The target is a VapC family toxin from a type II toxin-antitoxin system of Isoptericola, possibly a single domain of the protein. Its site is largely helical, with adjoining loops, and mixes charged and hydrophobic side chains.

Target sequence: MTAVVDASILAEYLVGSDAGMTARRHFAAHDSDLHAPDHAFIEVMTVLRGWDLGGHVPSARLGSALEDLSIVPLRRWPVDRLRGRIWALRQNISAYDAGYIALAEQLDASLLTADRHLERAAERFSPCAVELIAASTGR

The binder was a nanobody, numbered sequentially along its chain.

Starting sequence: QVQLAESGGGLVQPGGSLRLSCSASGGNFDLIIFGWYRQAPGKQRELVASIGTPRNDRTNYADSVKGRFTISRDNVEKRVYLEMNNLKPEDTAVYYCNAIFDFGFYWGQGTQVTVSS

The predicted pose of the binder on its target:
């Protein structure tokens, strides 16, 4: 019933892409009970920056997405209590990706992502449920 | 708060089998994700196997143990098992039960497994 969202799918949602429209249906299937670790917000800005520099999304739309990020209805979690699991995964998974996985494990949540590498890492090293939504921006 | 106690370790010959057991108390057993880790002398502790909650009952294994080890949980007896078959000297380590629950990351005290002629 609960979902953890990563920066890739959150960015798609914020710009209203095709993947973002799909994500909206997946969010509703989880009763819109959305969660993210605190570092997701820096990572969203990183994704949006890449799209601006790459010319994939108009700058005005990215500006609107940044404003909407401040009001997106999701619960943010500090990562310090996830450090044991993040560290245990360090040989195979970056700390950034392990943060999403560890939060999903703690909440017994599905991990929603548009990032195939994160989906594969979660599938290989964690029993948490993972839902991959094909990215539609930056192609 | 989760308390874990491992048992079933011992000395076994190469090719042999052992079954490790982990009892869990505290917390809500059905909401705990369990894992087995191992640590050989001079090495870092490594994940061997993990098992999700009954709602998300997937299992994962390290490549070095796939096909030889099986993790399972008994939700009635509140125990987690690691069935270890075709044991090799490289499997010699202290094996630790692990629990993920309610923003905790809990460990047992470990049980020694020694695979030697």
């Amino acid at each position: 019933m609960t979902a953890v969202v990563d920066a890739s799918i959150l960015a798609e949602y914020l710009v209203g892409s095709d993947a973002g429209m799909t994500a909206r249906r997946h969010f509703a299937a989880h009763d819109s009970d959305l969660h993210a670790p605190d570092h997701a917000f820096i990572e969203v800005m990183t994704v949006l920056r890449g799209w601006d520099l790459g010319g994939h999304v108009p700058s005005a739309r990215l500006g609107s997405a940044l404003e909407d990020l401040s009001i997106v209805p999701l619960r943010r979690w500090p990562v310090d209590r996830l450090r044991g699991r993040i560290w245990a995964l360090r040989q195979n998974i970056s700390a950034y990706d392990a943060g999403y996985i560890a939060l999903a494990e703690q909440l017994d949540a599905s991990l929603l992502t548009a990032d195939r590498h994160l989906e594969r890492a979660a599938e290989r090293f964690s029993p948490c449920a993972v839902e991959l939504i094909a990215a539609s921006t930056g192609r | 708060q989760v308390q874990l106690a491992e048992s079933g370790g011992g000395l076994v010959q190469p090719g042999g089998s052992l079954r490790l057991s982990c009892s869990a108390s505290g917390g809500n057993f059905d909401l705990i994700i369990f894992g087995w880790y191992r640590q050989a002398p001079g090495k870092q502790r490594e994940l061997v196997a993990s098992i999700g909650t009954p709602r998300n009952d997937r299992t994962n294994y390290a490549d070095s143990v796939k096909g030889r080890f099986t993790i399972s949980r008994d939700n009635v007896e509140k125990r987690v098992y690691l069935e270890m078959n075709n044991l090799k000297p490289e499997d010699t380590a202290v094996y630790y039960c692990n629990a993920i629950f309610d923003f905790g990351f809990y460990w047992g005290q470990g049980t020694q497994v020694t695979v030697s002629s």

Every structure and outcome here was computed, and no binding was measured. Each candidate was built from, and compared with, the best design so far. Swaps always refer to binder residues.

## Candidate 1: Ile51Phe, Asn56Arg, Arg58Glu

These CDR2 swaps had a strongly negative predicted effect, and no reliable complex emerged. Ile51 had grazed target Pro127, Asn56 had hydrogen-bonded to target Asp108, and Arg58 to the target backbone at Glu123 and Ser126 through Cys128. Glutamate cannot donate such bonds, a possible cost, though no swap was isolated.

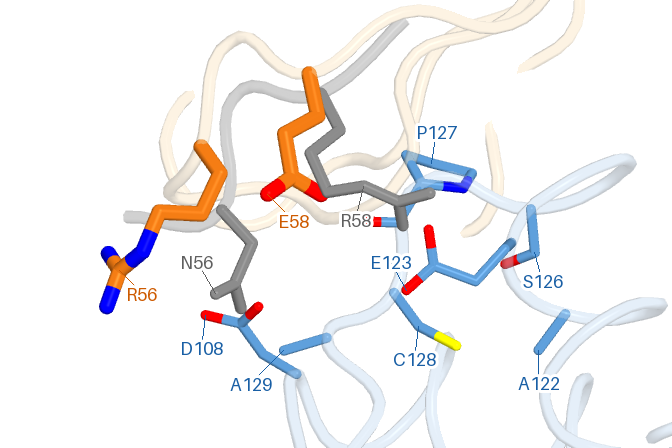
Arg58Glu and Asn56Arg overlaid on the earlier pose near target Asp108 and Pro127, with old side chains gray, new ones orange and target residues blue. In every panel, a dashed line is a polar contact in that particular model; the discussion ignores those that don't recur across predictions.

## Candidate 2: Ser50Met

With this CDR2 swap, the nanobody was predicted to bind more tightly. Serine had only brushed target Phe125 and Pro127, whereas methionine lay against Arg85 and Pro127. Binder Asn60 also gained contact with Pro127. The longer, nonpolar side chain probably filled space that serine left empty. Met50 was carried forward.

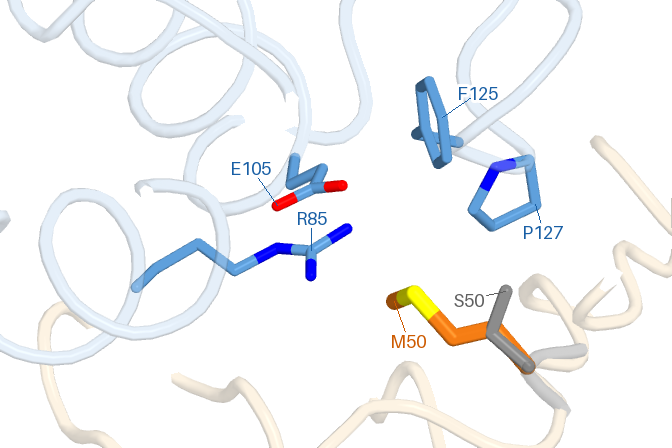
Ser50Met beside target Arg85, Phe125 and Pro127.

## Candidate 3: Arg55Tyr, Asn56Asp, Ile100Leu

Predicted binding was much weaker, with no dependable pose. In CDR2, Arg55 had grazed target Asp108 and Asn56 had hydrogen-bonded to it, so aspartate at 56 may have been repelled. In CDR3, Ile100 had contacted target Arg85, Glu105 and Gln106. Any of the swaps could have contributed.

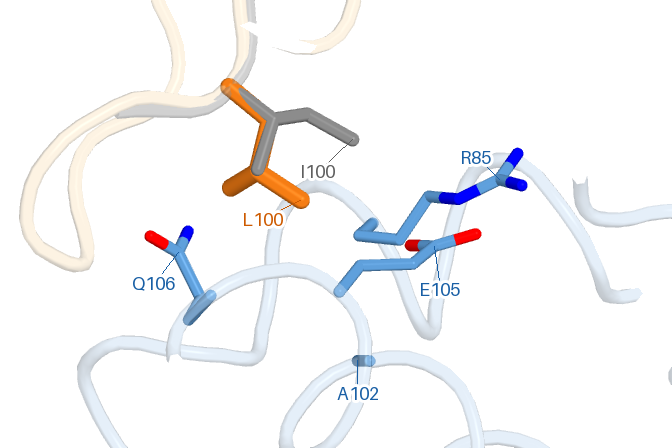
Ile100Leu overlaid on the earlier pose near target Arg85, Glu105 and Gln106.

## Candidate 4: Phe105Leu

This CDR3 swap had a negative predicted effect. Phenylalanine had covered Gly84, Arg85 and Ala88 on a target helix. Leucine lost Ala88, and binder Gly104 lost its backbone hydrogen bond to target Gln106. Glycine and alanine leave a shallow surface that a flat ring may cover better.

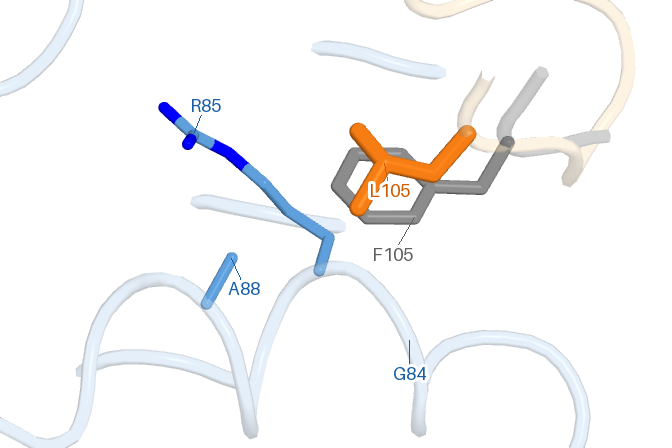
Phe105Leu beside target Gly84, Arg85 and Ala88.

## Candidate 5: Thr53Gln, Ile100Arg, Phe105Asp

The candidate was predicted to bind far more weakly and could not be placed reliably. Thr53 in CDR2 had hydrogen-bonded to target Asp108. The other swaps put charges where hydrophobic side chains had met the target, both near its Arg85. Burying charge is costly, but the effects were not separated.

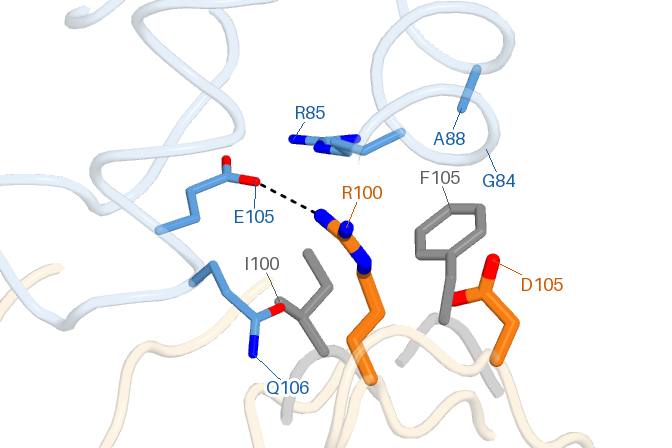
Ile100Arg and Phe105Asp near target Arg85, Ala88 and Glu105.

## Candidate 6: Leu31Glu, Arg55Lys, Asp57Gly

Together these had a positive predicted effect. Positions 31 (CDR1) and 57 (CDR2) made no lasting target contact before or after, and lysine, like arginine, only skimmed target Asp108.

The contacts shifted elsewhere. Binder Asn56 gained a hydrogen bond to the target's Pro127 backbone. Binder Asn60 gained contact with target Phe125 but lost its bond to the Ser126 backbone, and binder Ile33 lost Pro127. Glycine may have let CDR2 settle differently, though no single swap can be credited. All three were carried forward alongside Met50.

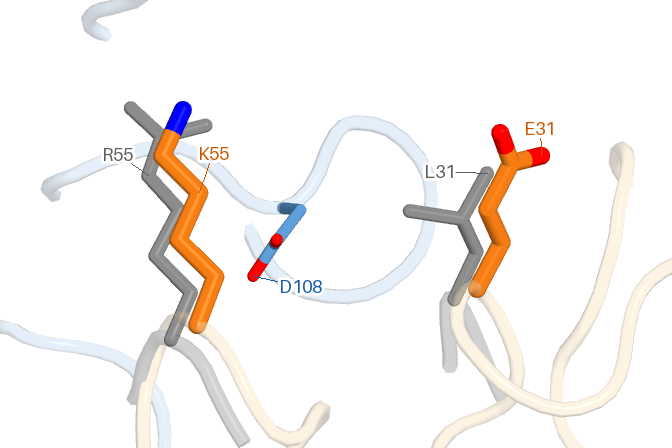
Arg55Lys and Leu31Glu, shown with target Asp108.

## Candidate 7: Phe105Leu

On the updated design, this swap was again predicted to weaken binding. Leucine only grazed the ring's former partners, target Gly84, Arg85 and Ala88. Binder Tyr37 lost target Ala88, Ile100 lost target Glu105, and Gln44 moved its hydrogen bond from target Arg90 to Gln91. The ring may therefore help seat other binder residues.

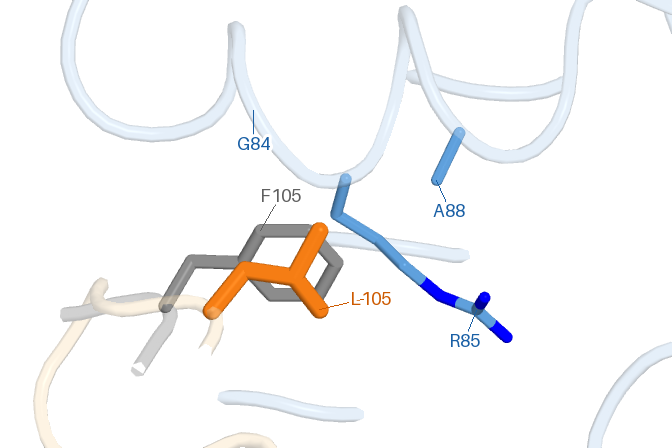
Phe105Leu near target Gly84, Arg85 and Ala88.

## Candidate 8: Phe105Tyr

The predicted effect was negative. Tyrosine kept target Gly84 and Arg85, but both it and binder Tyr37 lost Ala88, although binder Gln44 gained a hydrogen bond to target Gln91. The added hydroxyl may have displaced the ring, so aromatic character alone seemed insufficient.

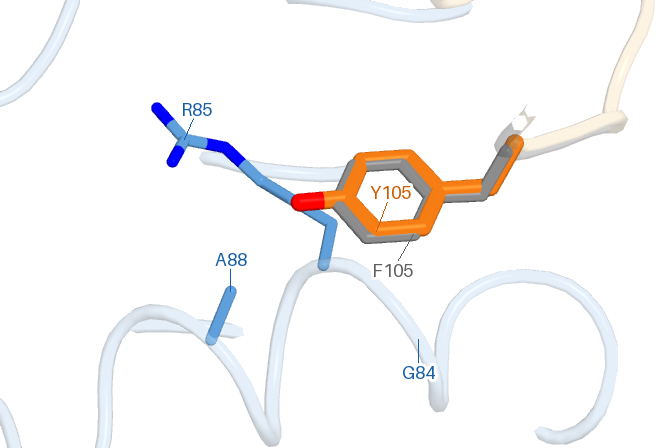
Phe105Tyr beside target Gly84, Arg85 and Ala88.

## Candidate 9: Arg58Leu, Asp102Leu, Phe103Thr

Predicted binding fell sharply, leaving no trustworthy pose. Arg58 had rested against target Pro127 and Ala129, and Asp102 had grazed Arg81 and Gln106. Phe103 in CDR3 had nestled among target Trp77, Arg81, Leu82, Leu103, Gln106 and Leu107. Small, polar threonine would fill this largely hydrophobic pocket poorly, although it was not tested alone.

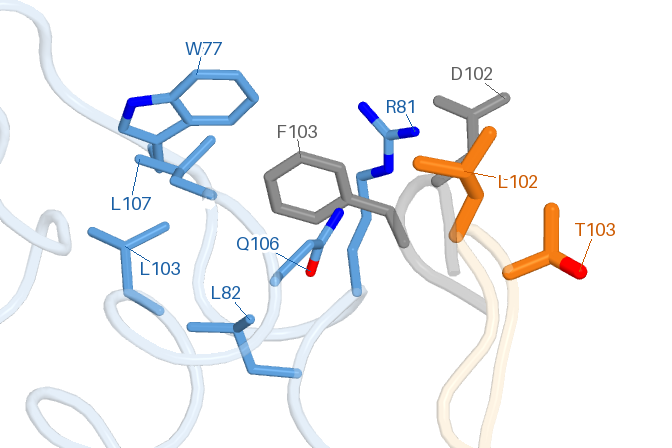
Phe103Thr and Asp102Leu near target Trp77, Arg81 and Gln106.

## Candidate 10: Ile100Leu

Alone, this swap had a strongly negative predicted effect. Isoleucine had lain against target Glu105 and Gln106; leucine kept Glu105 but traded Gln106 for Arg85. That modest shift hardly explains so large a loss. Isoleucine's branching next to the backbone may help shape CDR3.

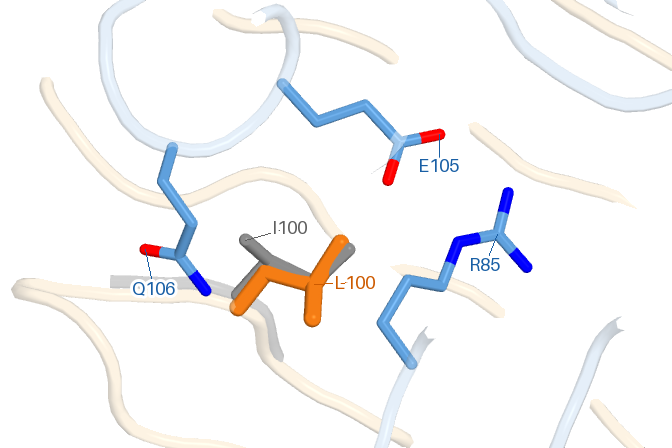
Ile100Leu beside target Arg85, Glu105 and Gln106.

## Candidate 11: Ile33Thr, Phe101Ser, Asp102Glu

This combination was predicted to bind much more weakly, with no settled binding mode. Ile33 in CDR1 had contacted target Glu105, while Phe101 and Asp102 made only glancing contacts around target Gln106. Lost hydrophobic bulk or an altered CDR3 shape might be responsible, but the contacts cannot say.

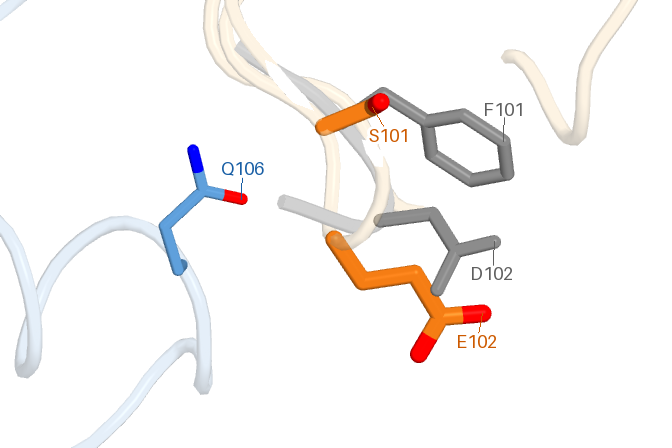
Asp102Glu and Phe101Ser overlaid on the earlier pose near target Gln106.

## Candidate 12: Gly52Arg, Thr53Ile, Phe103Leu

The predicted effect was strongly negative, and the placement was uncertain. Arginine added bulk where Gly52 had skimmed target Pro127. Isoleucine removed the hydroxyl from a residue that had hydrogen-bonded to target Asp108, and leucine replaced the ring in the pocket. Each was a plausible cost.

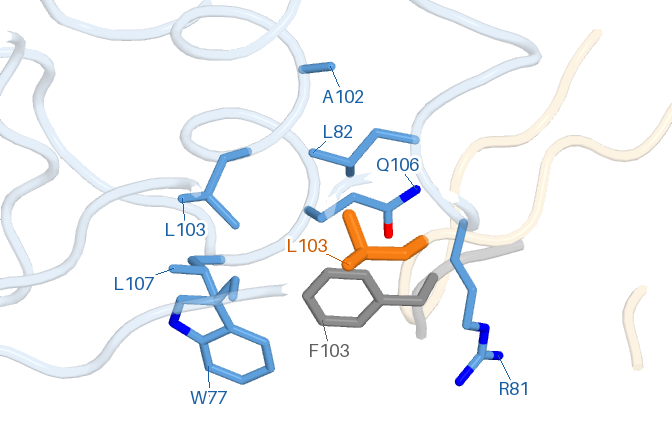
Phe103Leu overlaid on the earlier pose among target Trp77, Leu82, Leu103 and Leu107.

## Candidate 13: Phe103Leu

By itself, this swap also made predicted binding far weaker. Leucine retained target Trp77, Arg81 and Gln106 but lost Leu82, Leu103 and Leu107. New hydrogen bonds, from its backbone to target Arg81 and from binder Gln44 to target Gln91, did not compensate. Reaching the pocket's leucines appeared to matter more.

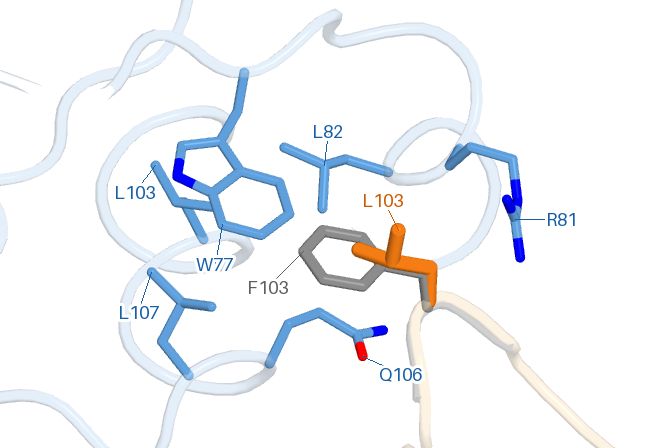
Phe103Leu among target Trp77, Arg81, Leu82, Leu103 and Leu107.

## Candidate 14: Phe105Trp

Tryptophan had a large negative predicted effect. It kept target Gly84, Arg85 and Ala88, but binder Tyr37 lost Ala88, and binder Asn56 and Asn60 lost hydrogen bonds to the target backbone at Pro127 and Glu123, respectively. The larger ring may have nudged the whole nanobody out of position.

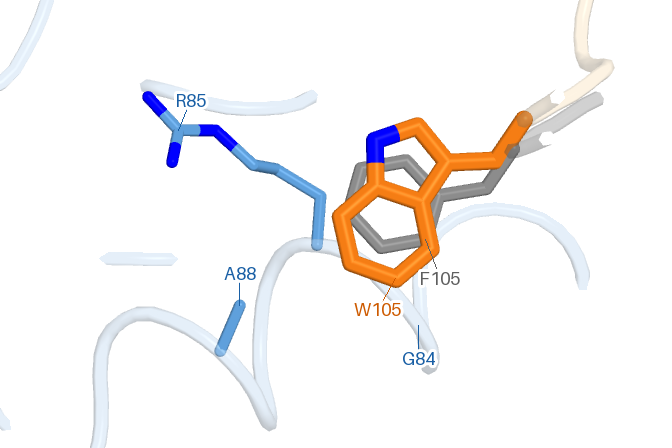
Phe105Trp beside target Gly84, Arg85 and Ala88.

## Candidate 15: Ile33Thr, Met50Ser, Gly57Arg

Much weaker binding was predicted, without a credible pose. Smaller, polar side chains replaced Ile33, beside target Glu105, and Met50, beside target Arg85 and Pro127. Gly57 had no steady target contact. Giving up methionine probably contributed, since serine had fared worse there earlier.

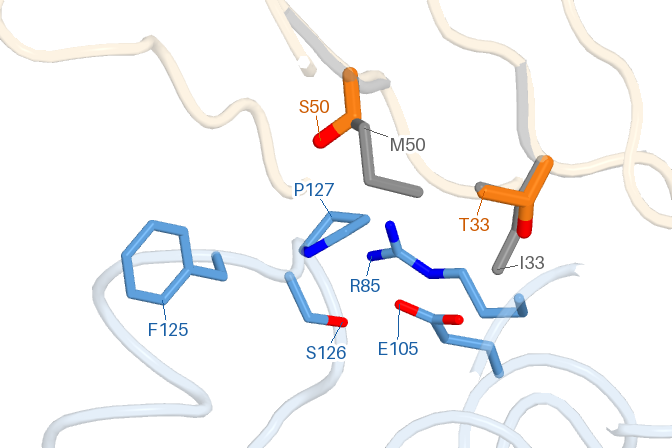
Met50Ser and Ile33Thr overlaid on the earlier pose near target Arg85, Glu105 and Pro127.

## Candidate 16: Phe103Ile

The predicted effect was strongly negative, and no reliable complex formed in the model. Like leucine, isoleucine is hydrophobic but shorter than phenylalanine. It probably could not fill the pocket lined by target Trp77, Leu82, Leu103 and Leu107.

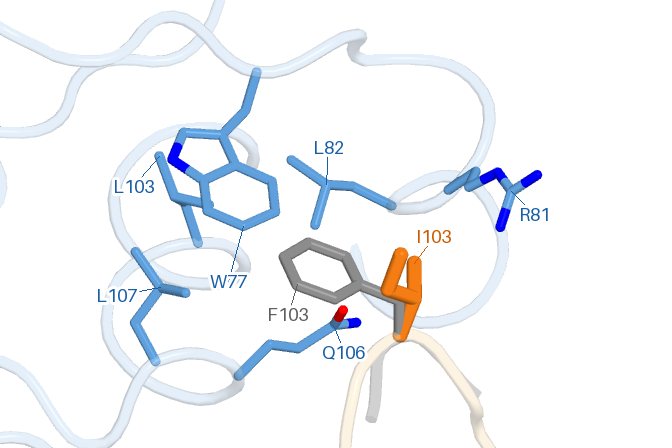
Phe103Ile among target Trp77, Leu82, Leu103 and Leu107.

## Candidate 17: Ile33Gln, Met50Ser, Thr53Ser

This candidate was predicted to bind far more weakly, and its pose was unresolved. The swaps reduced nonpolar surface facing target Glu105 (position 33), Arg85 and Pro127 (position 50), and Asp108 (position 53). Serine kept a hydroxyl at 53, but individual contributions remained unknown.

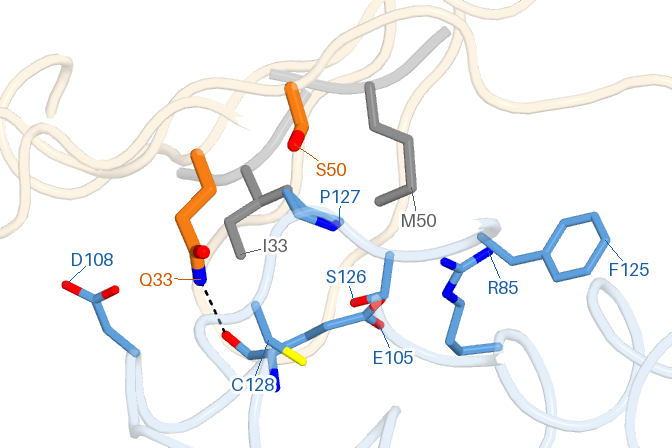
Ile33Gln and Met50Ser near target Arg85, Glu105 and Pro127.

## The design and its target

The best design overall was candidate 6, carrying Leu31Glu, Ser50Met, Arg55Lys and Asp57Gly. It was predicted to bind much more tightly than the start, with a confidently modelled interface.

Final sequence: QVQLAESGGGLVQPGGSLRLSCSASGGNFDEIIFGWYRQAPGKQRELVAMIGTPKNGRTNYADSVKGRFTISRDNVEKRVYLEMNNLKPEDTAVYYCNAIFDFGFYWGQGTQVTVSS

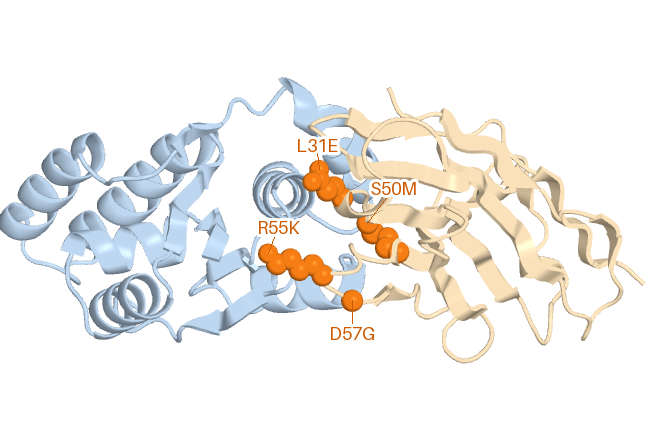
The final complex, with the target pale blue, the binder pale orange and side chains changed from the start as orange spheres.

The predictions favored a closely fitted hydrophobic center on the binder: Phe103 in the target's leucine-lined pocket, Phe105 over target Gly84 to Ala88, Ile100 against target Glu105 and Gln106, and Met50 reaching target Arg85 and Pro127.

Polar contacts surrounded this center, though none was tested singly. Binder Thr53 hydrogen-bonded to target Asp108, and Asn56, Asn60 and Gly104 to the target at Pro127, Glu123 and Gln106, respectively. In the framework, Tyr37 and Gln44 hydrogen-bonded to target Arg85 and Arg90, and Asp63 formed a salt bridge with target Arg124.

The predictions argued against smaller side chains at binder position 103, serine at 50, leucine at 100, and either smaller or larger replacements at 105. They favored matching each surface's shape, since even chemically similar swaps were costly.